Designing a minibinder against an Smr domain-containing protein

A phenylalanine stands in a loop of the target, with a second phenylalanine immediately after it and a third on the strand just before. This aromatic patch belongs to an Smr domain-containing protein from the Terrabacteria group, and the sequence used may represent only one domain of that protein. The binder was a helical miniprotein of 89 residues. All structures and binding effects described here were inferred by computation, not observed in experiments.

Target sequence: MHNLNLMGSNHLPSIDLHGMDRDTARILSKEFLEDQYSLGKRAVVIIHGKGKRVLKQEIHEMLKREKIVQDFFIDFFNDGATIVELIEKTKN

Starting binder sequence: MSEDEKERLRAAIEEIYRSFLSVAREVRRLVRERGLSGREARRILRELDEADREAERVIRRVRRDPSRDAWYEMHALKRQAKDLLRELQ

Backbone model:
């Protein structure tokens, strides 16, 4: 019961990149972030999988460089996913 | 959740709390060092004080029994503090 949290990450927009090559995953995830930011989203989920760290590492390096990314961290309850917090989109 | 997972979760939430405290300290430092005053500065400090109190309530619960809800709550408090920091930058 306590883990059925309506404010958890399961309601966030997500992109599933597991199994993709690192260059494709980087490009698609960057486009996803930009799209969600333009829609005013404050958080998204990037699913990279639990296997080899290659995809996770590539995505995390990209996230460090993105100006719209405020913070990111691994979902404690699913270490195949990274939660990404976006800066607030300013209106006027 | 196993006792091992609970211990790891507790440690993870404690780490988020430490990060929250670091951000909160930076917000207060900027307000003080720049001599900010007026309605907006008082709002920022009040919101931060409220977040501090809530974070303390959360971490006390976590030390007794960590939970998925507490993990999300502490991250939300850290996000709130970072939002306040960005208003000052």
């Amino acid at each position: 019961m306590h883990n059925l949290n309506l404010m958890g990450s399961n309601h966030l927009p997500s992109i599933d990149l597991h199994g993709m090559d690192r260059d494709t995953a980087r490009i698609l995830s960057k486009e996803f972030l930009e799209d969600q930011y333009s829609l005013g989203k404050r958080a998204v989920v990037i699913i990279h999988g639990k296997g080899k760290r290659v995809l996770k590492q590539e995505i995390h390096e990209m996230l460090k460089r993105e100006k719209i990314v405020q913070d990111f961290f691994i979902d404690f309850f699913n270490d195949g996913a990274t939660i990404v917090e976006l800066i607030e989109k300013t209106k006027n | 959740m196993s006792e091992d997972e609970k211990e790891r979760l507790r440690a993870a939430i404690e780490e988020i709390y430490r990060s929250f405290l670091s951000v909160a300290r930076e917000v207060r430092r900027l307000v003080r060092e720049r001599g900010l005053s007026g309605r907006e500065a008082r709002r920022i400090l009040r919101e931060l004080d409220e977040a501090d109190r809530e974070a303390e309530r959360v971490i006390r619960r976590v030390r007794r029994d960590p939970s998925r809800d507490a993990w999300y709550e502490m991250h939300a408090l850290k996000r709130q503090a970072k939002d306040l920091l960005r208003e000052l930058q």

In the starting model, Arg8, Leu9 and Ala12 of the binder's first helix lay against the target's loop residue Phe76, and Leu9 also reached Phe77. The binder's third helix supplied most of the other contacts. Its Arg68, Trp71, Tyr72 and His75 met the target's Phe73, Phe76 and Phe77 between them. Farther along, its Lys78, Arg79, Lys82 and Asp83 faced a polar region made of the target's Arg42, Gln70, Asp71 and Glu85. Each variant carried one substitution in the binder and was compared with the running best, which at first was the starting design.

The first variant, Leu9Tyr, ranked far worse than the starting design. Leucine had rested against both Phe76 and Phe77 of the target, whereas with tyrosine the binder could not be placed with confidence. A longer, rigid ring may not have fitted the space that leucine filled, although there were no reliable new contacts to confirm this.

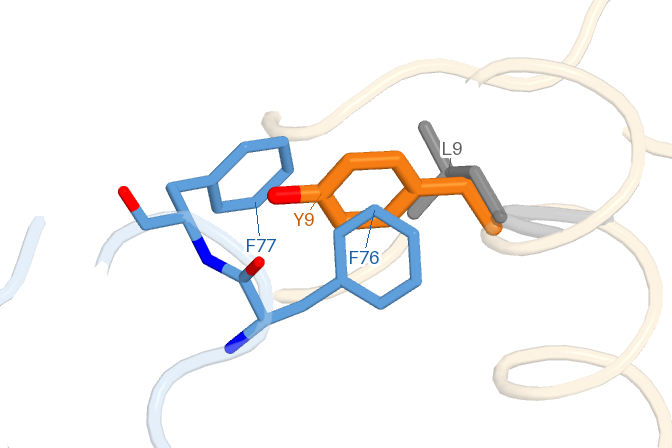
Leu9Tyr is laid onto the earlier design's pose beside target Phe76 and Phe77, with the old side chain gray, the new one orange and the target's residues blue, as in all the close-ups. Only one of the repeated predictions is pictured each time, with dashes for its possible hydrogen bonds; the discussion ignores those that don't recur across predictions.

Met1Ile, at the binder's amino terminus, scored about level with the running best. Methionine had only grazed the target's Phe77, and isoleucine made no lasting contact. Elsewhere, a hydrogen bond from binder Lys82 to the backbone of target Gln70 disappeared. Neither interaction seemed to count for much, and the starting design was retained.

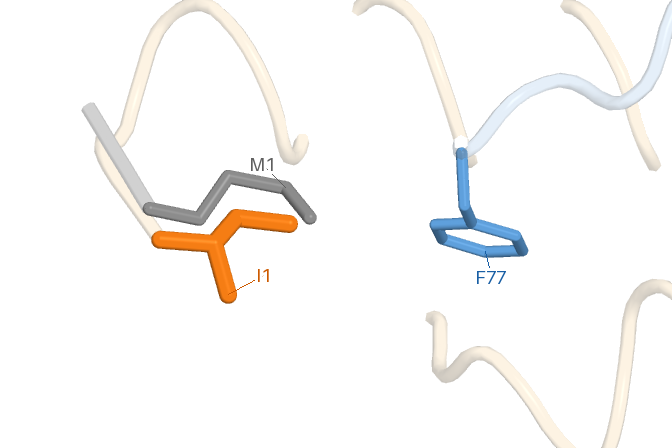
Met1Ile is shown with target Phe77.

With Trp71Leu, in the third helix, predicted affinity was essentially unchanged. Tryptophan had spread across the target's Phe73, Asp75, Phe76, Phe77 and Ile83. Leucine instead met the target's Thr24, Ile27 and Leu28, because the binder had adopted a different pose. The tie therefore compared two ways of binding and did not show that leucine could do tryptophan's job at the original site. The substitution was not kept.

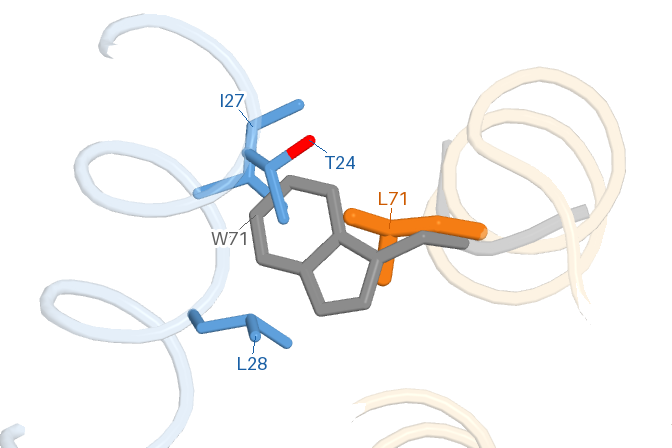
Trp71Leu is shown with target Thr24, Ile27 and Leu28, the old binder laid onto the new pose.

The Arg68Glu variant was predicted to bind worse. Both arginine and glutamate lay against the target's Phe77, so the contact survived while the charge was reversed. The face of an aromatic ring is electron-rich and generally suits a cation better than a carboxylate, which may explain the decline.

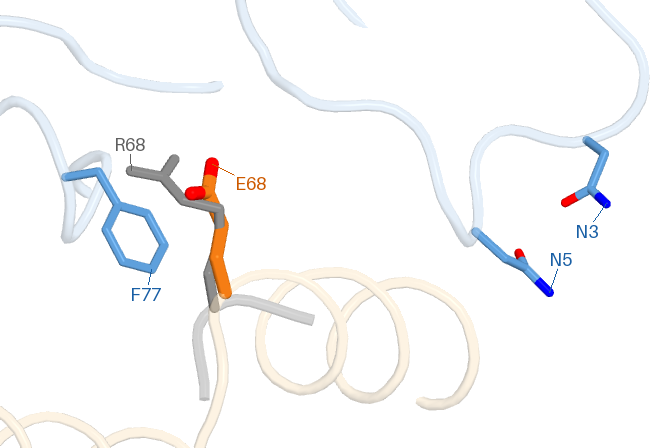
Arg68Glu is shown with target Asn3, Asn5 and Phe77.

Arg68Lys ranked about the same as the starting design. Lysine took over the contact with target Phe77, and like arginine it offers a long, flexible chain ending in a positive charge. Those shared features appeared to be enough, but with no gain, arginine stayed.

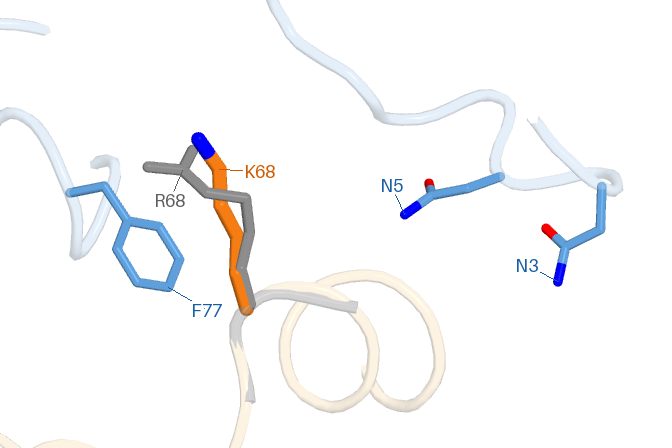
Arg68Lys is shown with target Asn3, Asn5 and Phe77.

Toward the far end of the third helix, Asp83Ser scored below the running best. Aspartate had formed a salt bridge with the target's Arg42 and a hydrogen bond with its Gln70. Serine preserved the hydrogen bond but had no charge to offer the arginine, so the missing salt bridge was the likely cost.

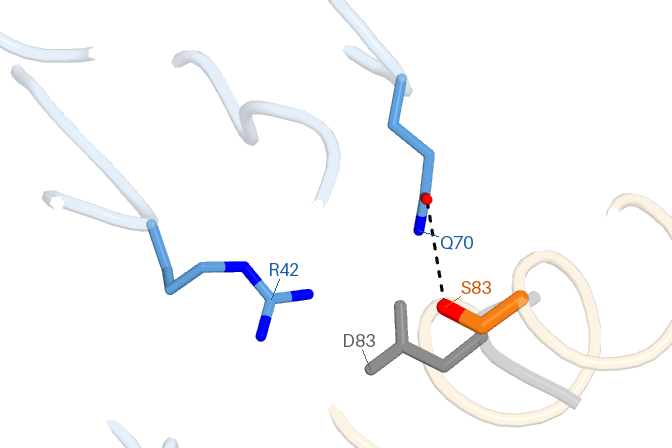
Asp83Ser is shown with target Arg42 and Gln70.

Asp69Glu made little difference to predicted affinity. Aspartate at this third-helix position had no consistent partner on the target, while glutamate, longer by one methylene group, reached the target's Met7. An added contact did not amount to a better design, and the substitution was set aside.

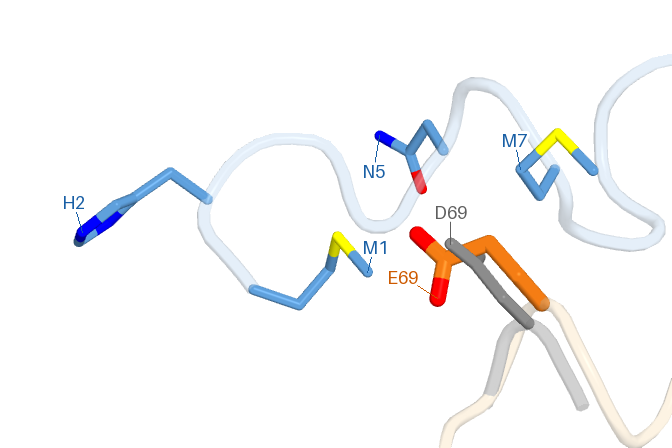
Asp69Glu is shown with target Met1, His2, Asn5 and Met7.

For Arg68Leu, predicted affinity decreased sharply. Leucine still touched the target's Phe77, and binder Met1 now settled against that ring too. However, binder Leu9 and Trp71 lost their contacts with Phe77, and binder Arg8 lost its contact with Phe76. A hydrophobic residue might seem a natural partner for phenylalanine, but this branched, uncharged one apparently disturbed the way its neighbours fitted around the loop.

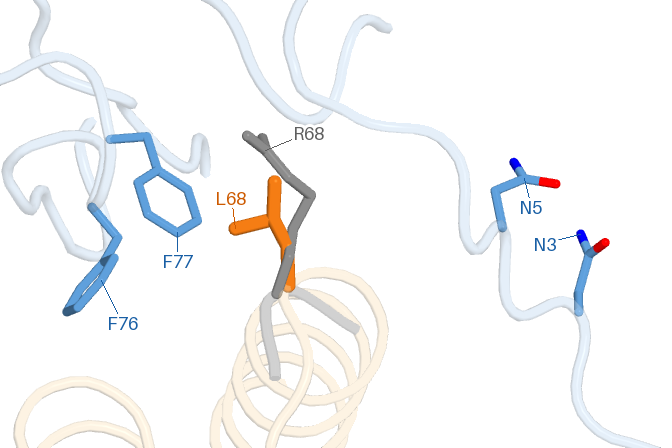
Arg68Leu is shown with target Asn3, Asn5, Phe76 and Phe77.

Glu5His, in the first helix, scored roughly the same as the running best. Glutamate had only brushed the target's Phe76, and histidine made fuller contact with it. Meanwhile, binder Tyr72 lost its contact with target Phe77. The gain and the loss may have offset each other, and the starting design remained in place.

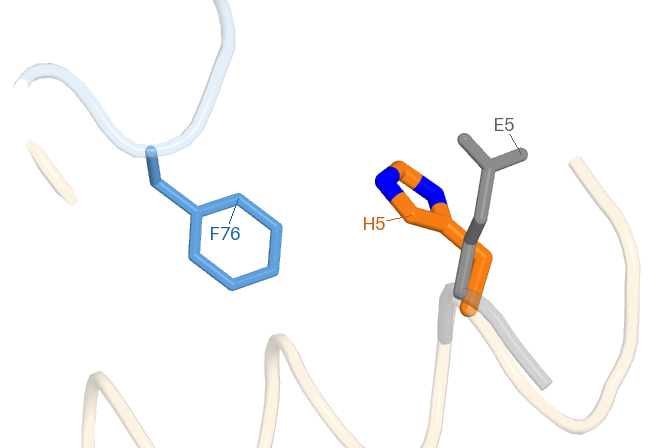
Glu5His is shown with target Phe76.

The His75Tyr variant ranked far worse. Histidine, in the middle of the third helix, had lain against Phe73 on the target's strand. With tyrosine there, the model gave no trustworthy arrangement of the complex. The larger ring may have been hard to accommodate, but no specific clash could be identified from so uncertain a structure.

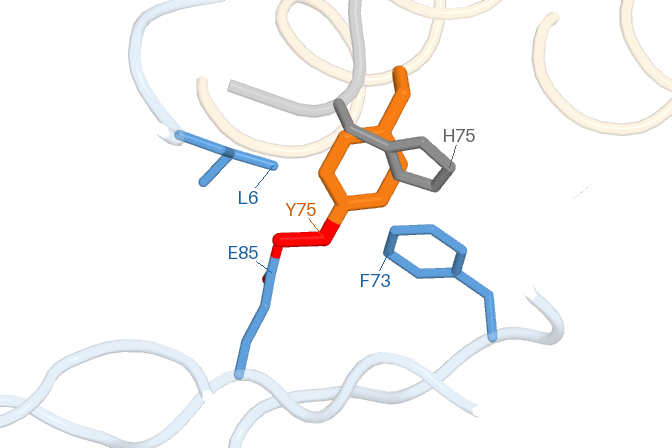
His75Tyr is shown with target Leu6, Phe73 and Glu85.

Arg68Gly was predicted to bind worse than the starting design. Without a side chain, the position was left with only a glancing contact with target Phe77, and a new hydrogen bond between binder Tyr72 and target Asp75 did not make up the difference. Glycine gives up both the charge and the long chain, and it also tends to destabilize helices. Even so, the penalty was smaller than with leucine, suggesting that an ill-suited side chain here could cost more than none.

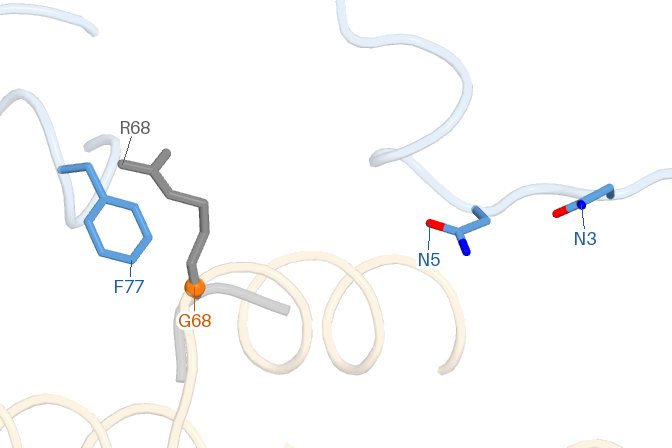
Arg68Gly is shown with target Asn3, Asn5 and Phe77.

Arg86Gly, near the binder's carboxyl terminus, left the ranking about where it was. Arginine's contact with the target's Ile87 vanished, while binder Asp69 picked up target Met7 and binder Arg79 picked up target Leu6. The contact with Ile87 thus seemed dispensable, or at least easily compensated. The substitution was not carried forward.

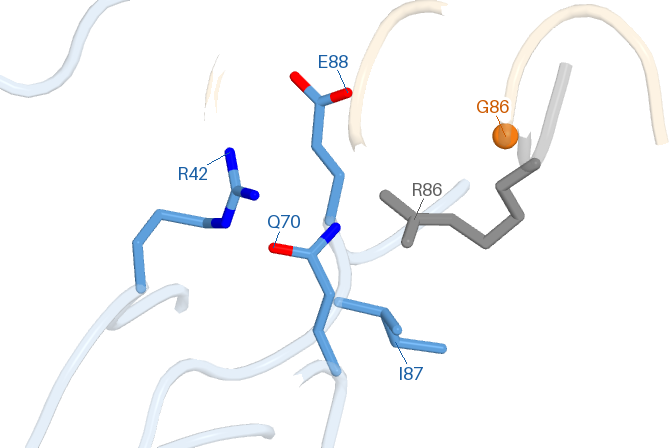
Arg86Gly is shown with target Arg42, Gln70, Ile87 and Glu88.

Trp71Met scored far below the running best. Methionine held on to the target's Phe76 and Phe77 but lost tryptophan's contacts with Phe73, Asp75 and Ile83. Binder Tyr72 also came away from target Phe77, although binder Ala76 gained a contact with target Asn5. In this pose, a slim, flexible chain probably could not span the patch as a broad ring had.

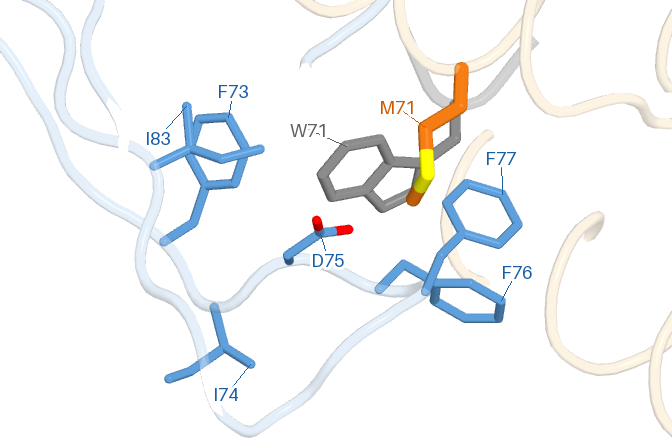
Trp71Met is shown with target Phe73, Ile74, Asp75, Phe76, Phe77 and Ile83.

With Trp71Tyr, predicted affinity increased, and this variant became the running best. Tyrosine gave up the contacts with target Asp75 and Ile83 but stayed against Phe73, Phe76 and Phe77. It also formed hydrogen bonds to the target's backbone at Ile74 and Phe76. Next to it, binder Tyr72 now leaned on target Asp75 and hydrogen-bonded to it. A tyrosine hydroxyl can both donate and accept hydrogen bonds, so the likely advantage was a ring that covered the aromatic patch while also satisfying the backbone polar groups within it.

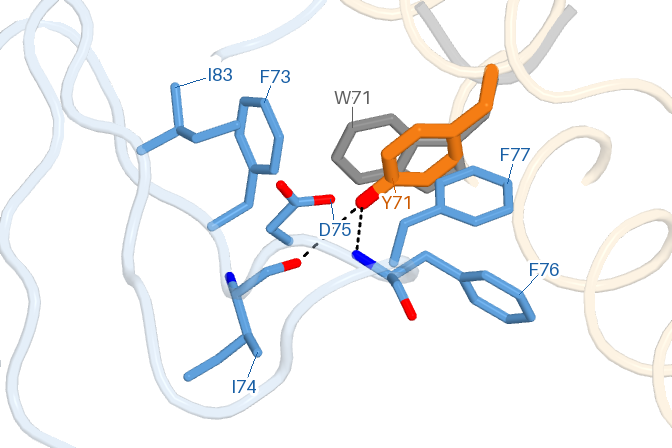
Trp71Tyr is shown with target Phe73, Ile74, Asp75, Phe76, Phe77 and Ile83.

Tyr71Phe ranked far worse than the new running best. Phenylalanine touched the same target rings, Phe73, Phe76 and Phe77, but the hydrogen bonds to the backbone were gone. Because the two side chains differ only by the hydroxyl, this comparison gave good reason to think that the hydroxyl was central to tyrosine's advantage. Tyr71 was retained.

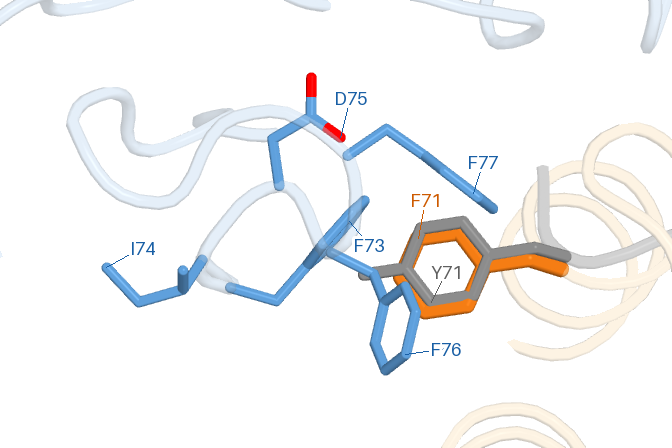
Tyr71Phe is shown with target Phe73, Ile74, Asp75, Phe76 and Phe77.

Arg79His, made on the Tyr71 design, was predicted to bind better and took over as the running best. In that design, binder Arg79 had rested on the target's Glu85, but with its positive charge close to the target's Arg42. Histidine kept the contact with Glu85 and hydrogen-bonded to both the side chain and the backbone of Arg42. It also lay against target Gln70, hydrogen-bonding to it through its own side chain and backbone. Histidine is shorter and mostly uncharged at neutral pH, so it plausibly replaced a repulsion with well-placed polar contacts. The two effects could not be separated.

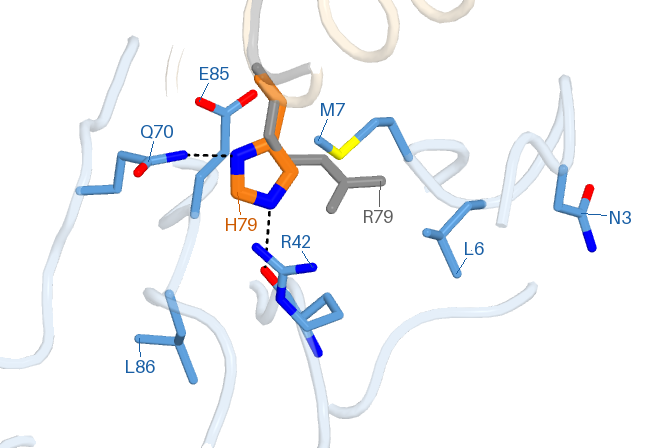
Arg79His is shown with target Asn3, Leu6, Met7, Arg42, Gln70, Glu85 and Leu86.

Asp83Asn scored below the design carrying Tyr71 and His79. Asparagine maintained the hydrogen bond to target Gln70 but lost the salt bridge to target Arg42. Removing the charge also ended an unfavorable approach to target Glu88, and binder His79 gained a hydrogen bond to target Glu85, yet these changes did not compensate. Since asparagine is nearly the same shape as aspartate, the result agreed with the serine variant in pointing to the negative charge as the useful feature.

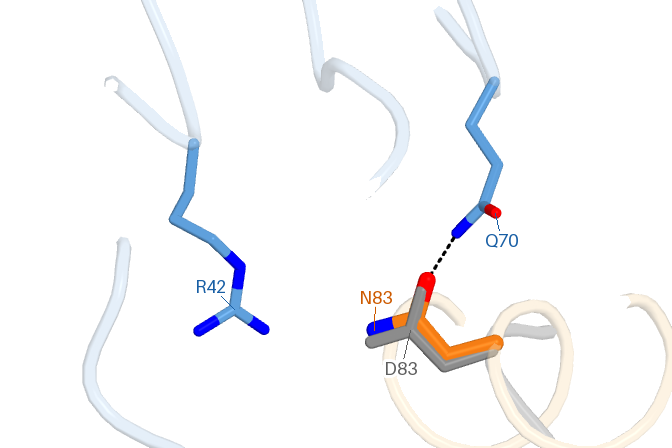
Asp83Asn is shown with target Arg42 and Gln70.

When His75Tyr was tried on the current running best, predicted affinity decreased. This time the complex could be modelled, and tyrosine lay against target Phe73 just as histidine had. The contacts did not explain the decline, but histidine had now been preferred in two different backgrounds, and it stayed.

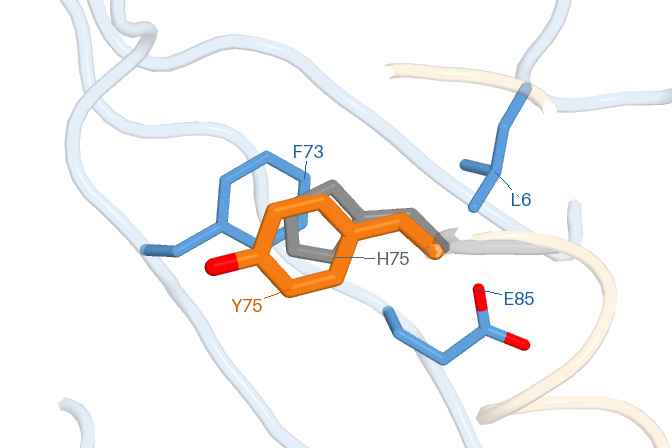
His75Tyr is shown in the Tyr71 and His79 background with target Leu6, Phe73 and Glu85.

The Arg68Phe variant was predicted to bind much worse. Phenylalanine kept the contact with target Phe77, but binder Arg8 lost target Phe76 and binder Leu9 lost target Phe77, as had happened with leucine at position 68. Binder Tyr71 also lost its hydrogen bond to the backbone of target Phe76. A bulky hydrophobic group here again seemed to unsettle the surrounding interface, and arginine was kept.

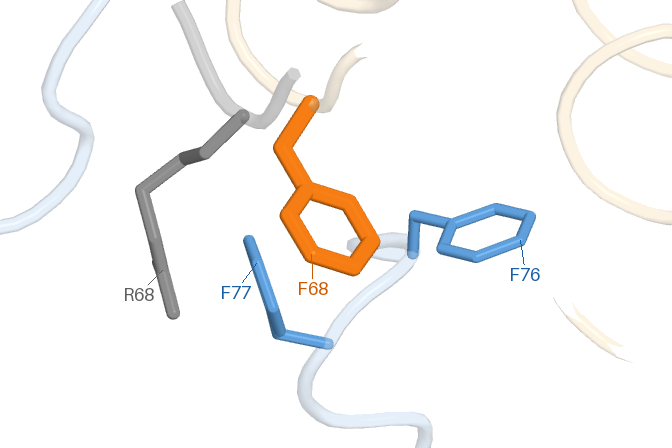
Arg68Phe is shown with target Phe76 and Phe77.

The best design overall carried Trp71Tyr and Arg79His. It ranked far better than the starting design, and its interface was predicted with confidence.

Final binder sequence: MSEDEKERLRAAIEEIYRSFLSVAREVRRLVRERGLSGREARRILRELDEADREAERVIRRVRRDPSRDAYYEMHALKHQAKDLLRELQ

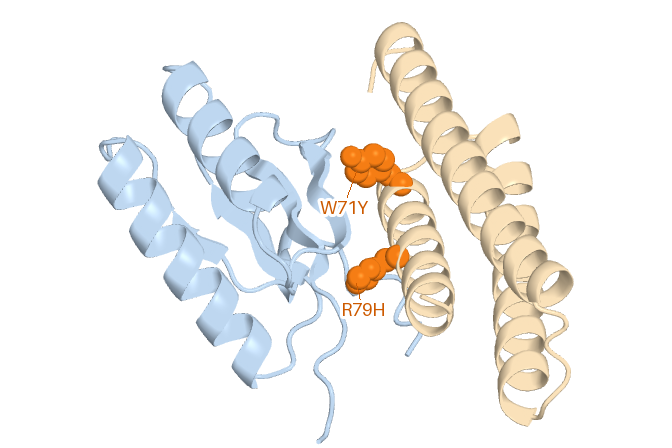
The whole final complex is shown with the target pale blue, the binder pale orange and the side chains that differ from the start as orange spheres.

For the target's aromatic patch of Phe73, Phe76 and Phe77, the predictions favor tyrosine at binder position 71, where the ring meets the phenylalanines and the hydroxyl can reach the backbone. Phenylalanine and methionine are poor replacements, and leucine may shift the pose. Around that tyrosine, they favor leucine at position 9 and histidine at position 75 over the larger tyrosine. Position 68 appears to need a long, positively charged side chain, arginine or lysine. Glutamate, glycine and especially leucine or phenylalanine are best avoided there.

In the polar region, the predictions favor histidine at binder position 79, offering hydrogen bonds to the target's Arg42 and Gln70 without a nearby like charge. At position 83 they favor aspartate, which pairs with Arg42, over neutral serine or asparagine. Binder Lys78 and Lys82 formed salt bridges with target Asp71, and binder Arg8, Ala12 and Tyr72 lined the aromatic loop, but none of these was varied, so their importance remains untested. Positions 1, 5, 69 and 86 tolerated the substitutions tried without benefit. Overall, the models favor matching this target's backbone groups and charges over adding hydrophobic bulk around its phenylalanines.